A row of beta strands edged by serine- and glycine-rich loops poses an awkward chemical problem: the side chains are mostly short, so a binder has little to wrap around and must pay for any polar group it strips of water. This site belongs to an autotransporter-associated beta strand repeat-containing protein from Salmonella enterica, and the binder is a nanobody. All structures and outcomes here are computed rather than measured.

Target sequence: HGTFTVDADSTFTVTSELDETTANSNWNGSKLTKQGDGTLILSNTGNDYGDTVIDGGILAAKDAASLGTGDVTIAENATLALSQGTLDNNVTGGGQIVKSGSDELIVTGDNNYSGGTTISGGTLTADHADSLGSGDIDNSG

Starting nanobody, numbered sequentially along the chain: QVQLVESGGGLVQVGGSLRLSCVVSGSVFGVIVIGWYRQAPGKRREMVADILGALSPDYAGSVKGRFTISRDNAKKTSYLQMNNVKPEDTGVYYCRLISLNSYWGQGTQVTVSS

Predicted complex (target, then binder):
Amino acid sequence: HGTFTVDADSTFTVTSELDETTANSNWNGSKLTKQGDGTLILSNTGNDYGDTVIDGGILAAKDAASLGTGDVTIAENATLALSQGTLDNNVTGGGQIVKSGSDELIVTGDNNYSGGTTISGGTLTADHADSLGSGDIDNSG
Amino acid sequence: QVQLVESGGGLVQVGGSLRLSCVVSGSVFGVIVIGWYRQAPGKRREMVADILGALSPDYAGSVKGRFTISRDNAKKTSYLQMNNVKPEDTGVYYCRLISLNSYWGQGTQVTVSS
Repeated sequence: HGTFTVDADSTFTVTSELDETTANSNWNGSKLTKQGDGTLILSNTGNDYGDTVIDGGILAAKDAASLGTGDVTIAENATLALSQGTLDNNVTGGGQIVKSGSDELIVTGDNNYSGGTTISGGTLTADHADSLGSGDIDNSG
Repeated sequence: QVQLVESGGGLVQVGGSLRLSCVVSGSVFGVIVIGWYRQAPGKRREMVADILGALSPDYAGSVKGRFTISRDNAKKTSYLQMNNVKPEDTGVYYCRLISLNSYWGQGTQVTVSS
């Protein structure tokens, strides 16, 4: 497990590849947990960890490939923010997804998140009927 | 209560430059996206440029290389520098801030004349 706690008004950017590492007690590569009201940015598209849990604040990745390969859980009042790539993870929880930027984001997973989807720019393409969860969709951007 | 106030709009000649500003008043936590949008007569409002978190800006293809978005967090202000403007750039320009809520400015008119 690895937990990243980012305090309100702070941003932390991880540029290094996140994968299973040696028996280092700080990170075992299987699950990323984001806590705190601040912003965690993942910028390496080579990341290869398992599940993602967003307990608070914002987890941002320009490209969805920067997420791990497992399920994504977004807590109520937390946000997953993406701009491009293919989100093939299964996304659940009470939080929201924000799609920004001028590029295409393709959503292919079986998703059941309830906090809604905001499309503020570019194109969001849903691969099948259940790809955008149960929340409101705001495409007024 | 949060307010976004645009300024800097007006008349500009083809090929000229104009700088738009957007000042945020009030307390906003958890800012996800700051952006500029425009609406030409008879068309939908479209994204011009935005910034996701602390990442590098994104631009609509029609303005890339001509417009630059920037921000000054200390002044709670975002800017859109519009260079080499074209008749197609005419419209009402809106700033937007996305957190848990989405906030819009009231818009500022930009008119490009020959």

In the event of A54T, affinity for the target will probably increase. This CDR2 alanine only grazes target T11 and I41, whereas threonine packs against T11, presumably helped by its extra bulk. The substitution is kept.

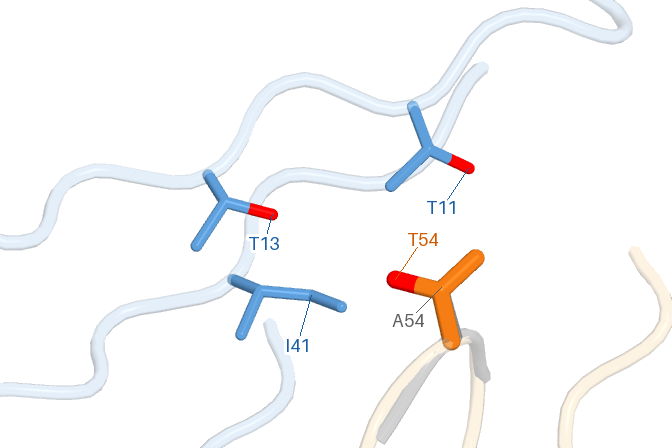
A54T near target T11, T13 and I41, with the old side chain gray, the new one orange and target residues blue. These views use one predicted model apiece and draw its polar contacts as dashes; the description keeps to bonds found in a majority of the models.

Binding under G30T+D50P+L52K+D58G is predicted to be severely impaired. Beforehand, binder D50 hydrogen-bonds to the target G101 backbone, L52 rests on target A60 and A81, and D58 forms a salt bridge with target K62. The variant cannot be placed reliably, but removing both carboxylates and bringing a charge to a nonpolar contact are plausible costs.

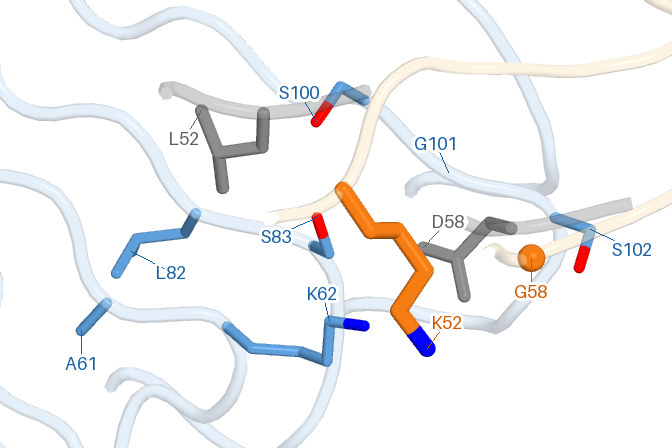
L52K and D58G laid onto the earlier pose, near target K62, S100 and G101.

Per the model, V31I+G53V probably enhances recognition of the target. Binder position 31 skims target I58 either way, but position 53 goes from no steady contact to packing on target T39, I41 and A60. Binder Y37 and D50 also gain hydrogen bonds to target S120, while L52 leaves A60 and A81 for target S100, where binder V33 loosens. Covering a largely nonpolar patch with valine is the likelier explanation, though neither substitution is tested alone. Both carry forward.

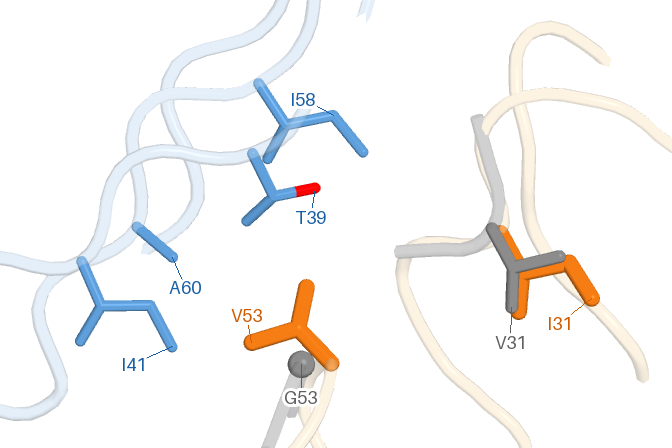
G53V and V31I with target T39, I41, I58 and A60.

Once V33D+D50Q+T54A+R96G is introduced, the nanobody is expected to bind far more loosely. No dependable pose emerges. Glycine cannot replace binder R96's salt bridge to target D138 or its hydrogen bond to the I119 backbone. The design also undoes the helpful threonine and alters D50, so the damage may be shared.

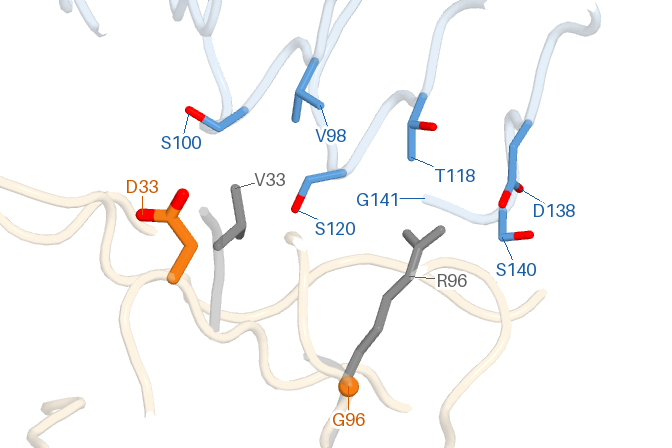
R96G and V33D laid onto the earlier pose, near target V98, S120 and D138.

With D50I+D58Y+Y59N+S99Y, the binder likely ranks far below the best design so far. In that design, binder D50 hydrogen-bonds to target G101 and S120, and D58 to target S102. The new geometry is uncertain, but isoleucine has no polar group to offer this loop, and tyrosine may be too long to stand in for aspartate.

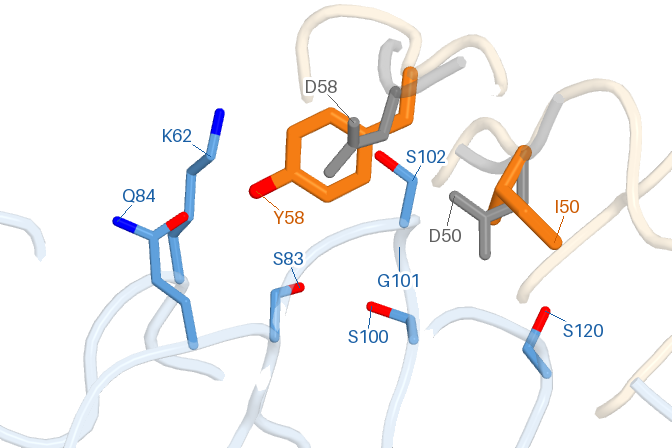
D58Y and D50I laid onto the earlier pose, near target G101, S102 and S120.

T54P+D58L+Y59F+S99T is likely to be highly detrimental to binding, relative to the best design so far. Binder Y59 and S99 reach target S102 and Q96 through backbone atoms, which their replacements retain. With no trustworthy pose, I can only suspect the loss of D58's hydrogen bonds, or proline constraining CDR2.

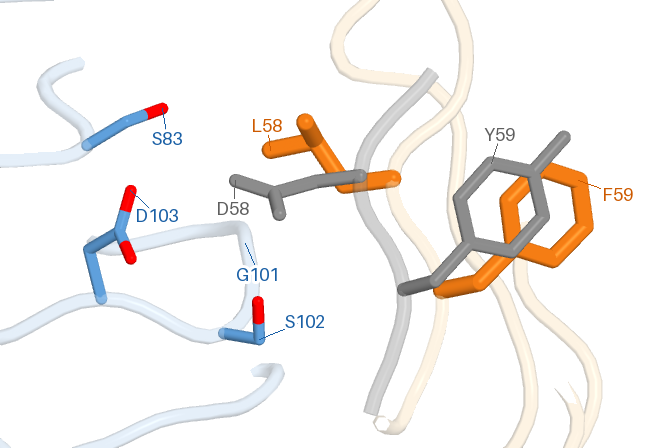
D58L and Y59F beside target G101, S102 and D103.

In the event of L52V+L100W, affinity will probably fall steeply. Valine keeps the contact with target S100, and the CDR3 tryptophan retains target N77 while adding packing on A78 and a backbone hydrogen bond to Q96. Binder T54 gains packing too, but I32 trades target T79 for A81, and framework Y37 loses packing and a hydrogen bond at target S120. The local gains may come at the price of a worse overall fit.

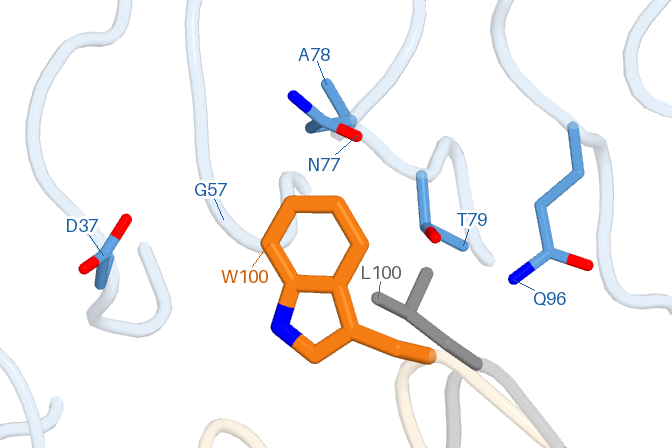
L100W with target N77, A78 and Q96.

Binding under L52R+Y59D is computed to be much weaker. Binder L52 had packed against target S100, and Y59's backbone had bonded to target S102. The model cannot settle on a pose; one possibility is that the new charges are too costly to desolvate against this loop.

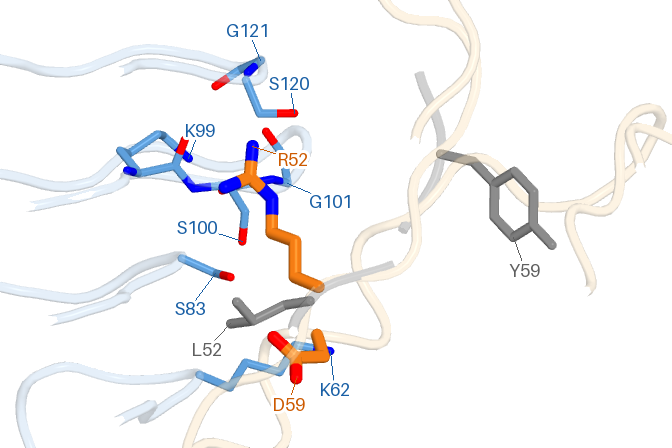
L52R and Y59D laid onto the earlier pose, near target K62, S100 and G101.

Per the model, G30Y probably leaves recognition about as it is. The CDR1 glycine hardly reaches target I58, whereas tyrosine lies on target G57 and I58 and hydrogen-bonds to the N77 backbone. The contacts do not explain why this brings no benefit, and the substitution is not kept.

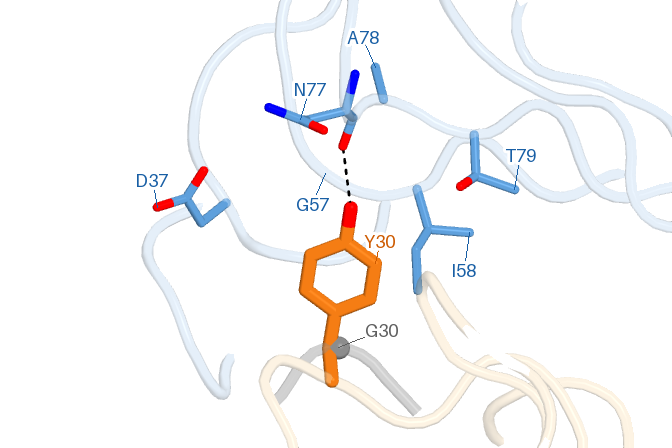
G30Y with target G57, I58 and N77.

Once L52W+V53M is introduced, predicted binding becomes far looser. Binder L52 sits on target S100 and V53 on target T39, I41 and A60. Both replacements are hydrophobic but larger, so crowding is a reasonable guess, although there is no reliable pose to confirm it.

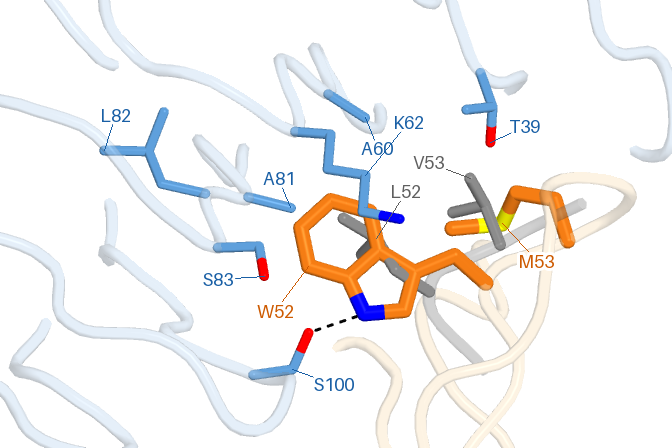
L52W and V53M near target T39, A60, A81 and S100.

With I98Y, the binder likely ranks far below the best design so far. This CDR3 isoleucine packs against target V98, T118 and S120, and changing it alone leaves no convincing complex. A long, flat ring probably cannot fit where the compact aliphatic side chain does.

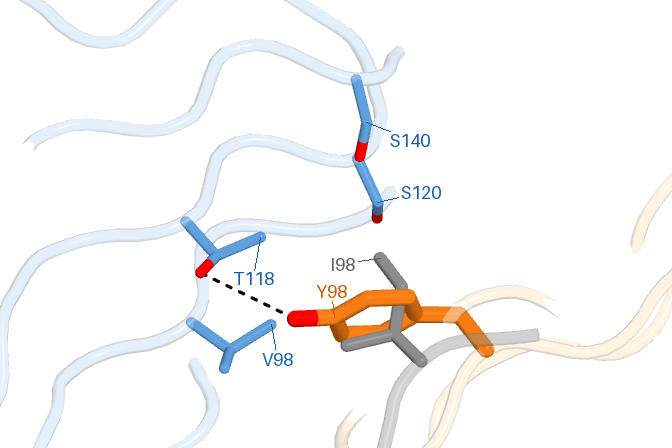
I98Y with target V98, T118 and S120.

G30N+V53L is likely neutral for binding. Asparagine packs on target I58 and hydrogen-bonds to the D37 backbone, while leucine keeps target T39 and I41 and exchanges A60 for I58. Among other shifts, binder D58 regains its salt bridge to target K62 and L52 loses target S100. Gains and losses may cancel, and neither substitution is taken from this design.

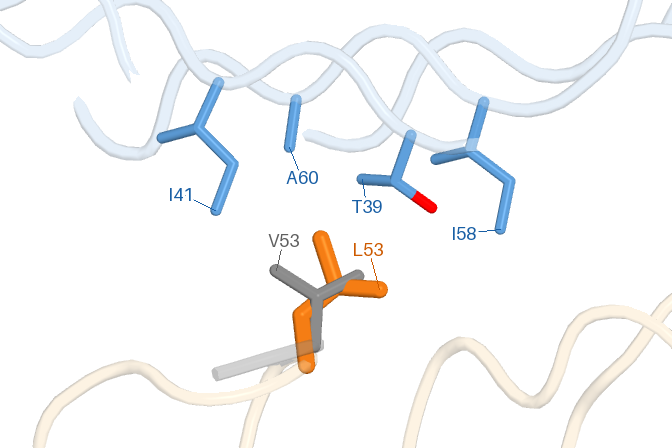
V53L with target T39, I41, I58 and A60.

In the event of D58I+Y59M, affinity will probably drop sharply. Binder D58 lies close to the like charge of target D103, yet it hydrogen-bonds to both the backbone and side chain of target S102. The variant's placement is unresolved, but losing those bonds may outweigh any relief of repulsion, and losing the Y59 ring could contribute.

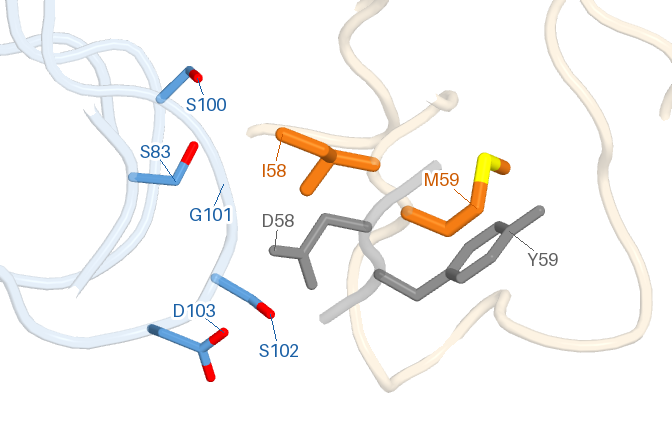
D58I and Y59M beside target G101, S102 and D103.

Binding under R96K+I98T is predicted to be badly impaired, with no credible pose. Lysine keeps the charge that pairs with target D138 but lacks arginine's spread of donors, which also reaches the I119 backbone. Threonine offers target V98 and T118 less nonpolar surface than isoleucine. Either could be responsible.

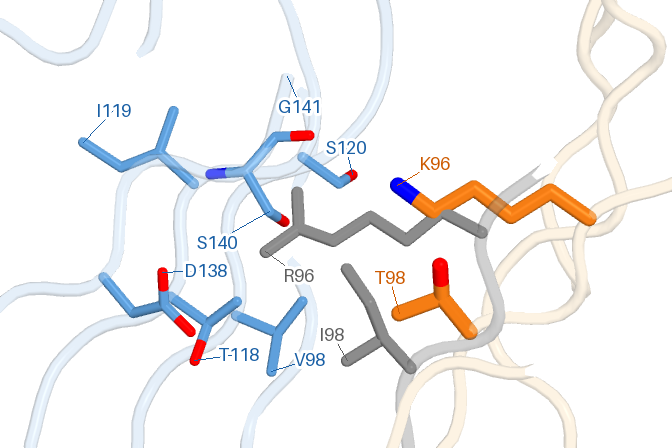
R96K and I98T with target V98, T118, I119 and D138.

Per the model, F29R+G30N+I32V+N101R probably enhances recognition. Binder N30 packs on target I58, which glycine only brushed, and V32 keeps isoleucine's contacts with target I58, T79 and V98. Binder V53 shifts from target A60 to I58. Positions 29 and 101 make no steady contact before or after, though arginines might attract this acidic target at a distance. No single substitution can be credited, and all are kept.

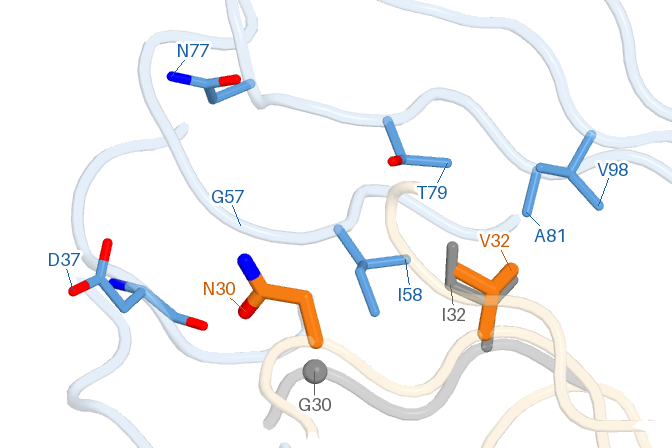
I32V and G30N with target I58, T79 and V98.

The best design overall thus carries F29R+G30N+V31I+I32V+G53V+A54T+N101R. It is predicted to bind far better than the starting nanobody, through a confidently modelled interface.

Final sequence: QVQLVESGGGLVQVGGSLRLSCVVSGSVRNIVVIGWYRQAPGKRREMVADILVTLSPDYAGSVKGRFTISRDNAKKTSYLQMNNVKPEDTGVYYCRLISLRSYWGQGTQVTVSS

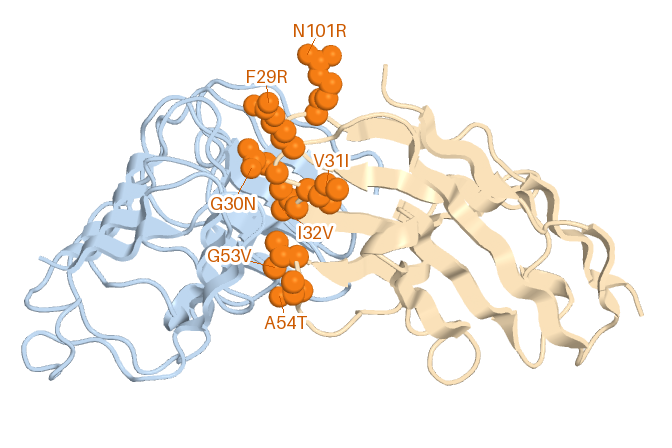
The final complex, with the target pale blue, the binder pale orange and side chains that differ from the start as orange spheres.

The predictions favor modest aliphatic side chains over the target's strands: valine or isoleucine at binder 32 on target I58, T79 and V98; valine, or perhaps leucine, at 53 on target T39 and I41; and isoleucine at 98 on target V98, T118 and S120. Threonine is preferred to alanine at binder 54, while position 30 tolerates very different side chains.

Along the target's loops they favor well-placed polar groups: binder Y37 and D50 at target S120 and G101, binder D58 at target S102, and binder R96 at target D138. Every design replacing binder D50, L52, D58, Y59 or R96 fares far worse, though none of these is changed alone. The predictions argue against tyrosine at 98, against enlarging 52 and 53 together, and against adding local contacts at the expense of the existing hydrogen bonds.